# A nanobody against an AcrR family regulator

The target is an AcrR family DNA-binding transcriptional regulator from Alphaproteobacteria.

Target sequence: MPRIQGKSKPASQRRPREERIASIMAAAEEEFRGNGFEKVSMARIAARAQVVEGTIYRFFDNKHDLLTKVIEAWYERMLADYARELEGFSGTRARLHFMIWRHLQTVWDSPQMCRLMFDQIRSSPGYRDTSVFSLNRMYTRRTLDIVAEGVARGELREGLDMGLVRDLIYGCVEHRTWAYLRGEGEFDPKQSADAIVSLVLCGAAAEVPGGDLGSLTDRLASATDQIERLSREKAG

Starting nanobody, numbered sequentially along the chain: QVQLQESGGGLVQPGGSLRLSCAASGSTDIIRAMGWYRQPPGKQREWVATISYDGLTDYADSVKGRFAISRDNAKNTVYLQMNDLKPEDTAVYYCNALVNWRLSWGQGTQVTVSS

Backbone model:
């Protein structure tokens, strides 16, 4: 298919390689997001990107390779956004809740991209060689760093089995989102994050500050005094 | 086993500044979190600031805006820049570090804010 000279010389040849790759990937993301993997052709992507189809094949081996690169870029942007937004929160509970909620919200908002990742990338034999795998591990590591801060400040106990903590969090996240992505149910991102955080923090909490017998005795004495006061007020 | 050594304490006048350092040695594992606590005279030890490996920080309300925690991961060292010091900041300052999900503590450095 020729353009005027069939070489696209004016704009496409003057643009840096990186800008052409970014244009193709942006067009591909829009096409995949709107139409899924099977219905999208390299020709449709080329038309949206305003390049000839052959240009795409100079940078990407095939449609699956292109999708992989699109998903990798999407994950990279997602993690950068999470990191920036996390700076607006303080304290272990709020930060942990944000990380879990924000990912659940991403699944809720972008089910097509998440389905593409699950169906076409995660299920493939080469998944562990993709940067999606590495980026996913970075996301979970960041969540565990928030837990680490909680331990260092005395809110959470040391000696936690952090592999188990990670698995409890992300096993729940996966289970809550899997049915939704398969069209078999719905979930509430905020409610789900609230529940997961509460269970994890309850199970990981440091022992009560001053949790010796003296501290317990003081709390019991205070509760006893309150009960007696309330009993007198009720009689009066 | 991780060993922690604080330094940089001393006597300073109100409104002054000090920079504390705490160097960790004896481990090749990542120190996932480092922090500072302080024990004022006659009081219990209290949390001051924490920093994660990725540089995420948090502060006690009493020092927010005046103190800044930072770390150099290549040197396994955490710092506490203390500005606008007040007499109530007088305390022994301790650092801690989380390695392999266990805490290690330094022996402390005295900070005295006095006319």
């Amino acid at each position: 298919m020729p353009r005027i000279q069939g070489k696209s010389k004016p704009a496409s040849q003057r643009r840096p390689r990186e800008e052409r790759i970014a244009s193709i990937m942006a067009a591909a993301e829009e096409e995949f997001r709107g139409n899924g993997f099977e219905k999208v052709s390299m020709a449709r992507i080329a038309a949206r990107a305003q390049v000839v189809e052959g240009t795409i094949y100079r940078f990407f081996d095939n449609k699956h390779d292109l999708l992989t690169k699109v998903i990798e870029a999407w994950y990279e942007r997602m993690l950068a956004d999470y990191a920036r937004e996390l700076e607006g929160f303080s304290g272990t509970r709020a930060r942990l809740h944000f990380m879990i909620w924000r990912h659940l919200q991403t699944v809720w908002d972008s089910p097509q991209m998440c389905r593409l990742m699950f169906d076409q990338i995660r299920s493939s034999p080469g998944y562990r060689d993709t940067s999606v795998f590495s980026l996913n591990r970075m996301y979970t590591r960041r969540t565990l760093d928030i837990v680490a801060e909680g331990v260092a400040r005395g809110e959470l106990r040391e000696g936690l089995d952090m592999g188990l903590v990670r698995d409890l969090i992300y096993g729940c996240v996966e289970h809550r989102t899997w049915a939704y992505l398969r069209g078999e149910g719905e979930f509430d991102p905020k409610q789900s994050a609230d529940a997961i955080v509460s269970l994890v923090l309850c199970g990981a909490a440091a022992e009560v500050p001053g949790g010796d017998l003296g501290s317990l005795t003081d709390r019991l004495a205070s509760a006893t005094d309150q009960i007696e006061r309330l009993s007198r007020e009720k009689a009066g | 086993q991780v060993q922690l050594q604080e330094s940089g304490g001393g006597l300073v006048q109100p409104g002054g500044s000090l920079r504390l350092s705490c160097a960790a040695s004896g481990s090749t594992d990542i120190i996932r979190a480092m922090g500072w606590y302080r024990q004022p005279p006659g009081k219990q030890r209290e949390w001051v600031a924490t920093i994660s490996y990725d540089g995420l920080t948090d502060y006690a309300d009493s020092v927010k805006g005046r103190f800044a925690i930072s770390r150099d991961n290549a040197k396994n060292t955490v710092y506490l820049q203390m500005n606008d010091l007040k007499p109530e900041d007088t305390a022994v300052y301790y650092c801690n570090a989380l390695v392999n999900w266990r805490l290690s503590w330094g022996q402390g450095t005295q900070v005295t804010v006095s006319s």

All structures and binding effects here are model predictions, and experiments might show otherwise.

## CDR3 and CDR1

The first candidate, R102V in CDR3, is predicted to weaken binding. Binder Arg102 only grazes target Glu158, and with valine the nanobody cannot be placed reliably. Losing a positive charge near the glutamate may matter, but so faint a contact explains little. Arginine stays.

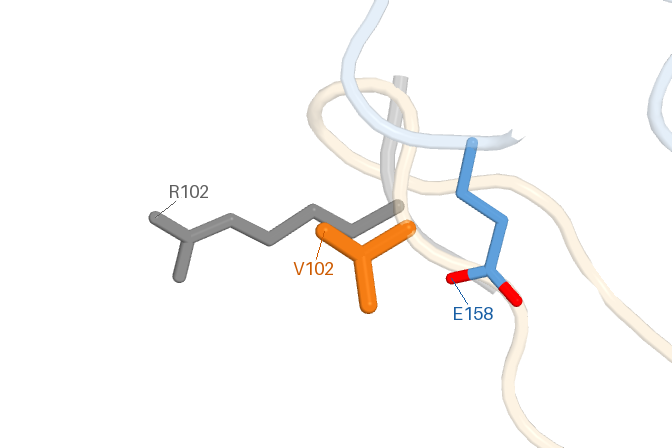
R102V beside target Glu158, with the old side chain in gray, the new one in orange and the target in blue. Only one of the repeated predictions is pictured each time, with dashes for its possible hydrogen bonds; the description keeps to bonds found in a majority of the models.

R32Y, in CDR1, is expected to reduce affinity. Binder Arg32 forms a salt bridge with Asp145 on a target helix, whereas the tyrosine variant has no dependable binding mode. A neutral ring probably gives up that charge pairing without supplying another, and the mutation is dropped.

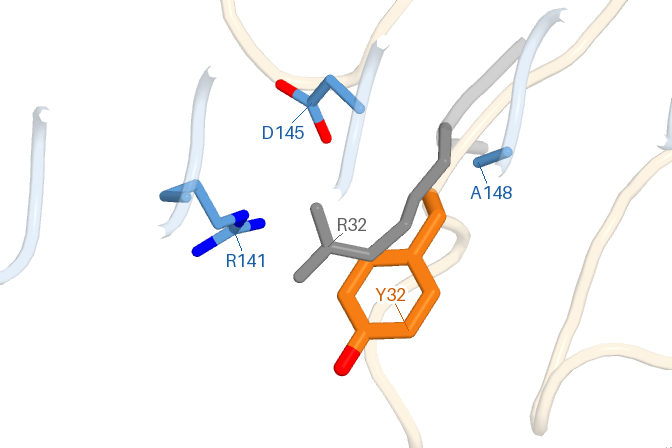
R32Y with target Arg141, Asp145 and Ala148.

W101N, in CDR3, leaves predicted affinity about the same. Binder Trp101 lies against target Leu144, Ala148 and Met162 and makes a backbone-to-backbone hydrogen bond with Gly159. Asparagine keeps that bond, rests on target Gly159 and hydrogen-bonds to the Leu160 backbone. Elsewhere, binder Ala33 and Ser52 pick up target Glu149, and binder Tyr37 settles against target Ala152. These gains may offset the lost hydrophobic packing. The parent sequence, meaning the best design so far, keeps tryptophan.

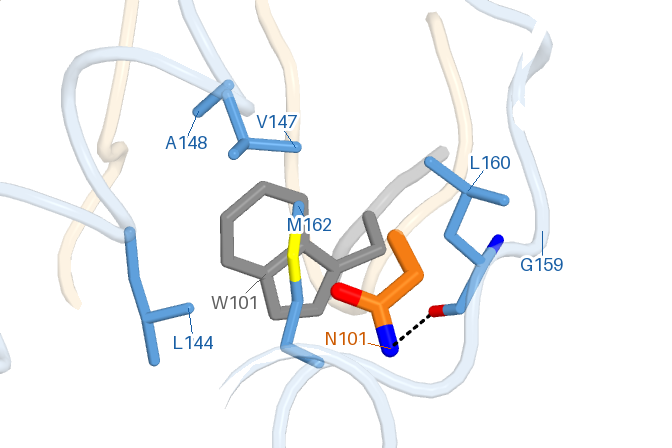
W101N among target Leu144, Ala148, Gly159, Leu160 and Met162.

The nearby mutation L103R is inferior by the score. Binder Leu103 covers target Val151, Ala152 and Glu158, and its backbone hydrogen-bonds to Glu158. The arginine variant gives no trustworthy complex. Despite the neighboring glutamate, this partly nonpolar patch seems to suit leucine, which is retained.

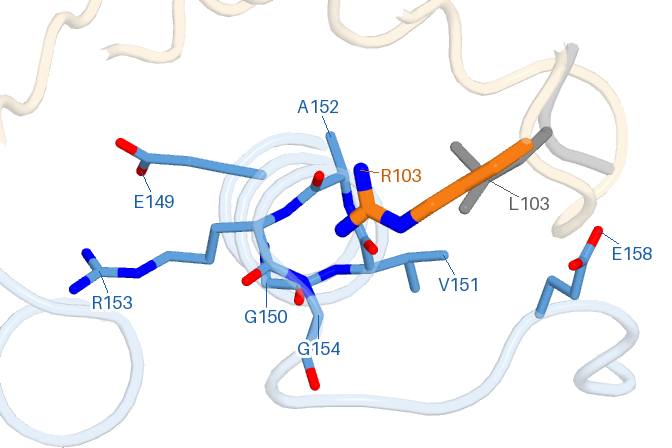
L103R overlaid on the parent pose, near target Val151, Ala152 and Glu158.

## CDR2 and the target helices

S52A+L56I, both in CDR2, is predicted to weaken binding. In the parent sequence, Ser52 brushes target Asp145, while Leu56 sits against target Leu86 and Arg95. The candidate's placement is uncertain. Either removing the hydroxyl or moving the side-chain branch closer to the backbone could be responsible, and neither mutation is kept.

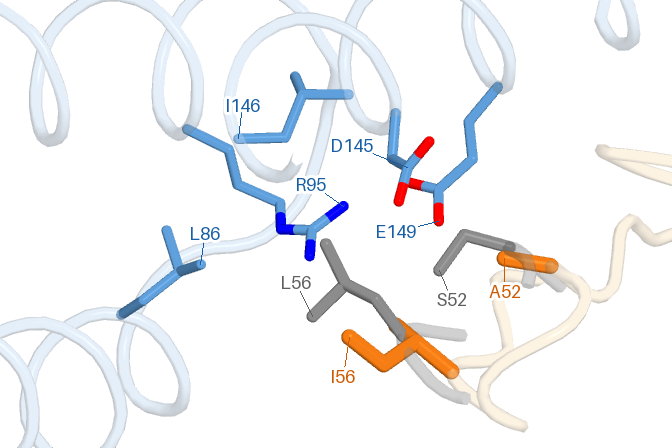
S52A+L56I with target Leu86, Arg95, Asp145, Ile146 and Glu149.

D54G is expected to enhance affinity. Binder Asp54 holds a negative charge close to target Asp145, whereas glycine removes that charge and hydrogen-bonds to Asp145 through its backbone. Binder Thr50, Trp101 and Arg102 gain packing against target Ala152, Val147 and Gly159, respectively, although binder Arg32 loses its salt bridge. Relief of repulsion plausibly outweighs that loss. D54G enters the parent sequence.

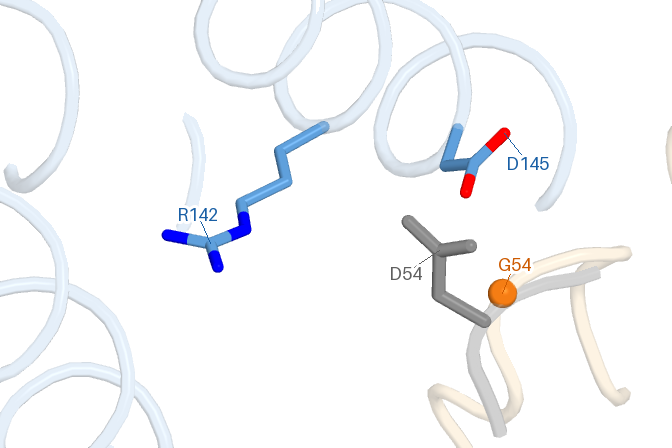
D54G beside target Arg142 and Asp145.

Against this new parent, S52Y+T57G is far inferior by the score. Binder Ser52 now fits against target Asp145, and the backbone of binder Thr57 hydrogen-bonds to target Arg95. No reliable arrangement emerges for the candidate. Tyrosine may crowd the helix, or glycine may loosen the binder's backbone, but the effects cannot be separated. Both are discarded.

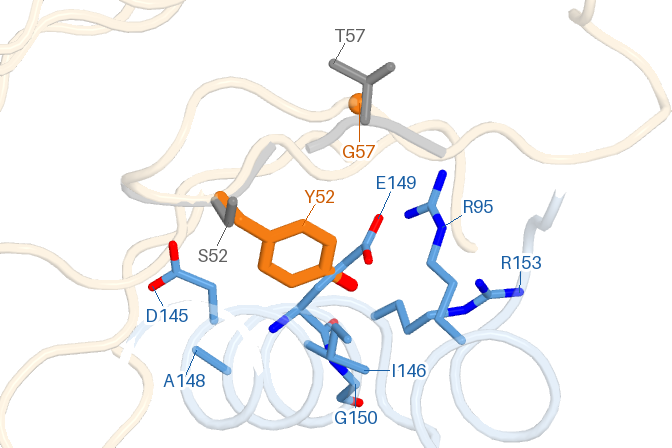
S52Y+T57G overlaid on the parent pose, near target Arg95, Asp145 and Glu149.

## CDR1 and CDR2 around target Asp145 and Ala148

A33R, in CDR1, is predicted to weaken binding greatly. The methyl group of binder Ala33 meets target Ala148, and with arginine the model finds no convincing fit. Contact between alanines implies a close approach, probably too close for a long, charged side chain. Alanine stays.

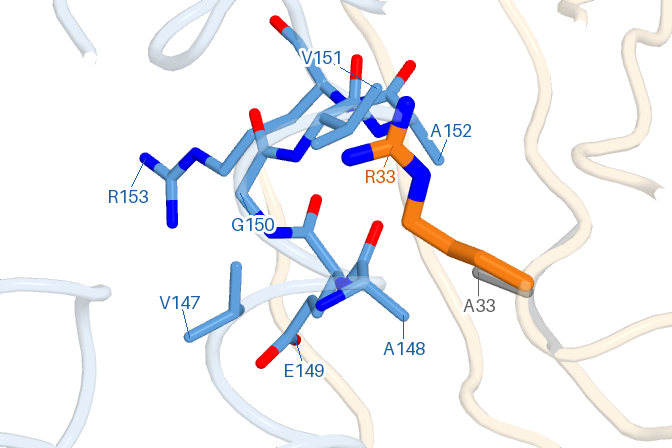
A33R overlaid on the parent pose, near target Ala148, Glu149 and Ala152.

With Y53N in CDR2, affinity is expected to fall. Binder Tyr53 only skims target Asp145, and asparagine makes no lasting target contact. Packing also disappears between binder Thr50 and target Ala152, and between binder Leu56 and target Leu86. The ring may therefore help position the rest of CDR2, and it is retained.

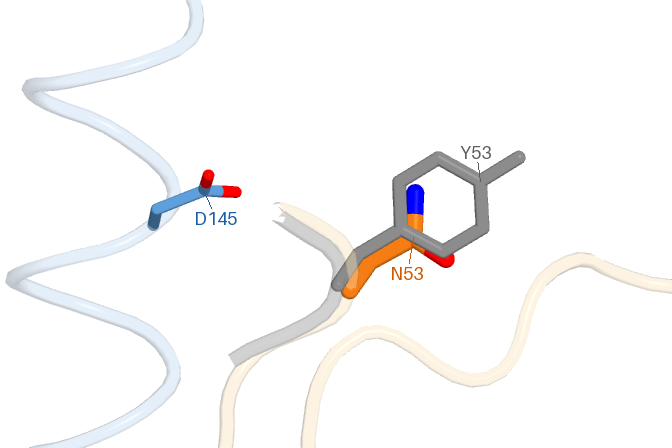
Y53N beside target Asp145.

R32E is predicted to strengthen binding. Having lost its salt bridge with D54G, binder Arg32 makes only glancing contact with target Asp145 and Ala148. Glutamate forms a salt bridge with a different partner, target Arg141, although binder Leu56 loses its packing against target Leu86. Together with R32Y, this suggests that the position benefits from a charge that can reach a partner. R32E is carried forward.

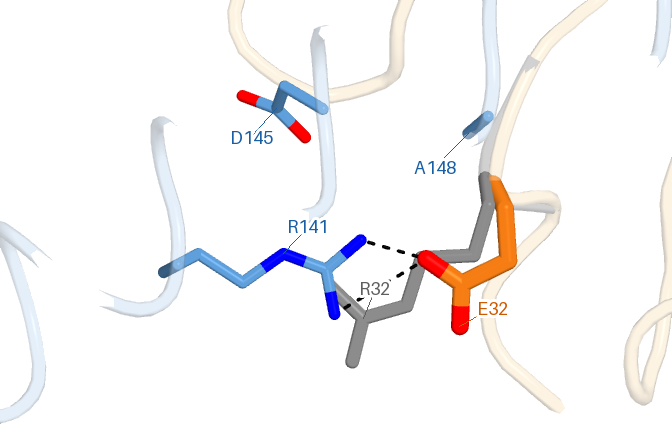
R32E with target Arg141, Asp145 and Ala148.

A33Y is expected to reduce affinity sharply. Binder Ala33 still nestles against target Ala148, and the tyrosine variant cannot be positioned with confidence. Since both an aromatic and a charged replacement fare badly, size is the likely problem. The parent sequence is unchanged.

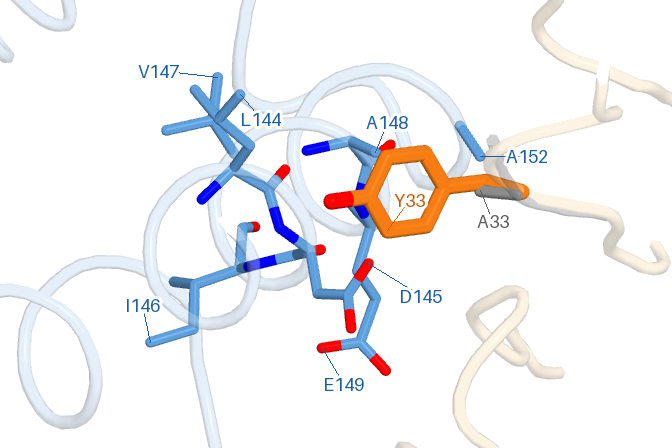
A33Y overlaid on the parent pose, near target Asp145, Ala148 and Glu149.

## CDR2 between target Arg95 and Arg142

By the score, L56W is far inferior to the parent sequence. Binder Leu56 now lies against target Arg95 and Ile146, while tryptophan leaves the binding mode unresolved. Its rigid indole probably exceeds the space that leucine fills, so leucine remains.

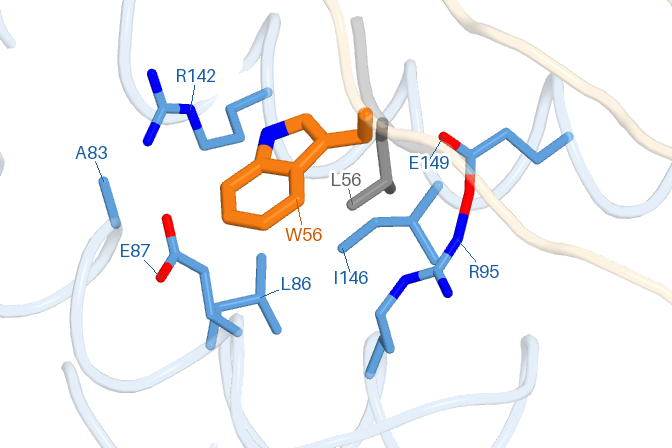
L56W among target Leu86, Arg95, Arg142 and Ile146.

M34F+G54Y, spanning CDR1 and CDR2, is superior by the score. Binder Met34 has no persistent target contact, and phenylalanine only just reaches target Ala152. Binder Tyr54 keeps glycine's backbone hydrogen bond to target Asp145 and adds packing against Arg142 and Asp145. Binder Ser52 and the Tyr53 backbone also gain hydrogen bonds to that aspartate. The contacts point toward tyrosine, which adds surface without restoring a negative charge, but phenylalanine may contribute. Both join the parent sequence.

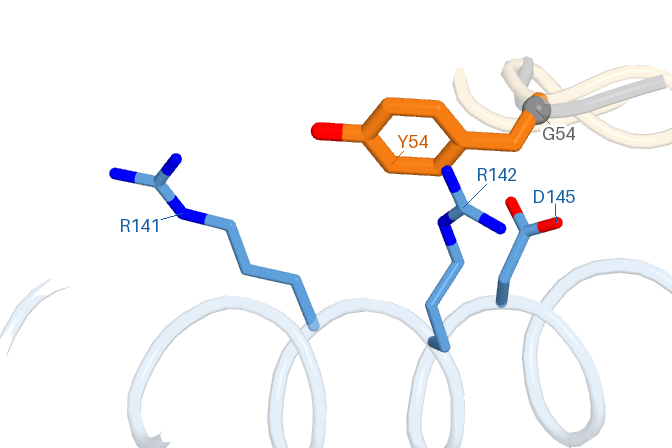
G54Y with target Arg141, Arg142 and Asp145.

I30P+Y54G is predicted to weaken binding. Neither isoleucine nor proline at CDR1 position 30 steadily contacts the target. Binder Gly54 retains the backbone bond to target Asp145, but the ring's packing is gone, as are the bonds from binder Ser52 and Tyr53 to that residue. Binder Asp58 also loses packing against target Arg153. This supports a role for the tyrosine, although proline could separately disturb CDR1. Neither mutation is adopted.

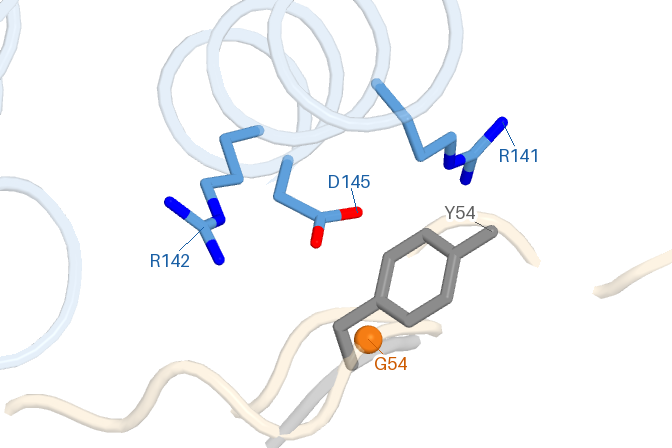
Y54G with target Arg141, Arg142 and Asp145.

T57K is expected to leave affinity essentially unchanged. Threonine and lysine both hydrogen-bond to target Arg95 through the binder backbone, which probably explains why this exchange matters little. Threonine stays.

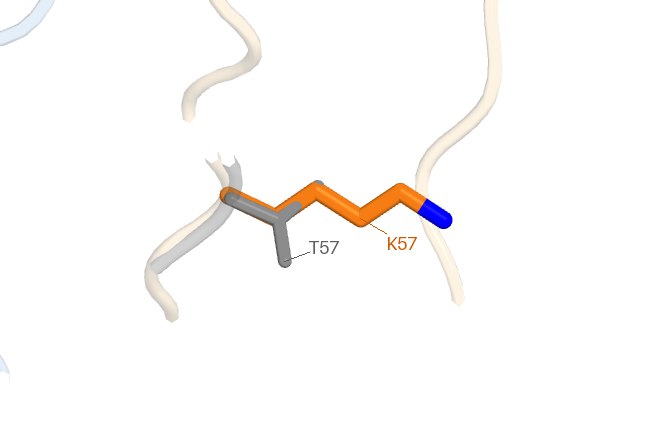
T57K on the binder, with no target residue close enough to be drawn.

## The whole interface

The best design carries R32E+M34F+D54Y and is far superior to the starting nanobody by the score, with a confidently predicted interface.

Final sequence: QVQLQESGGGLVQPGGSLRLSCAASGSTDIIEAFGWYRQPPGKQREWVATISYYGLTDYADSVKGRFAISRDNAKNTVYLQMNDLKPEDTAVYYCNALVNWRLSWGQGTQVTVSS

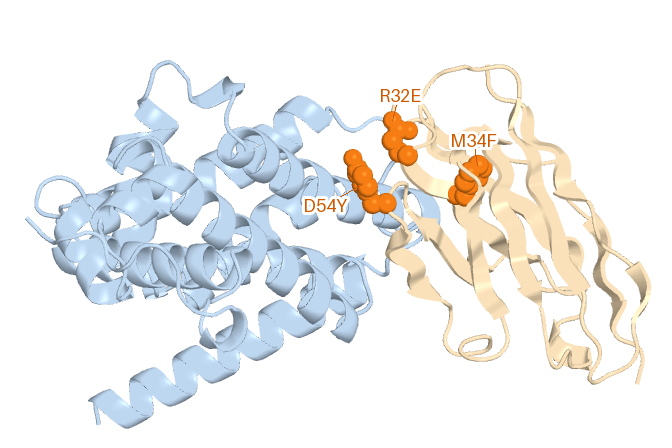
The final complex, with the target in pale blue, the binder in pale orange and the side chains of R32E+M34F+D54Y as orange spheres.

The predictions favor a binder that surrounds target Asp145 with hydrogen bonds, here from Ser52 and the backbones of Tyr53 and Tyr54. Binder position 54 does better without a negative charge, and best as tyrosine in the company of Phe34. Glutamate is favored at position 32, although its salt bridge to target Arg141 is not among the final model's steady contacts.

Packing appears to call for a small residue at binder position 33 and leucines at 56 and 103. Binder Tyr53 and Arg102 are worth keeping despite modest direct contact, while position 57 tolerates lysine and 101 tolerates asparagine, each preserving a backbone bond. Binder Tyr37, Trp47, Thr50, Asp58, Asn96 and Leu98 also carry the interface, around target Ala148 to Gly154, but their preferences are untested.

The predictions weigh most heavily against bulk at binder positions 33 and 56 and against the combination S52Y+T57G. They also disfavor tyrosine at 32 and arginine at 103.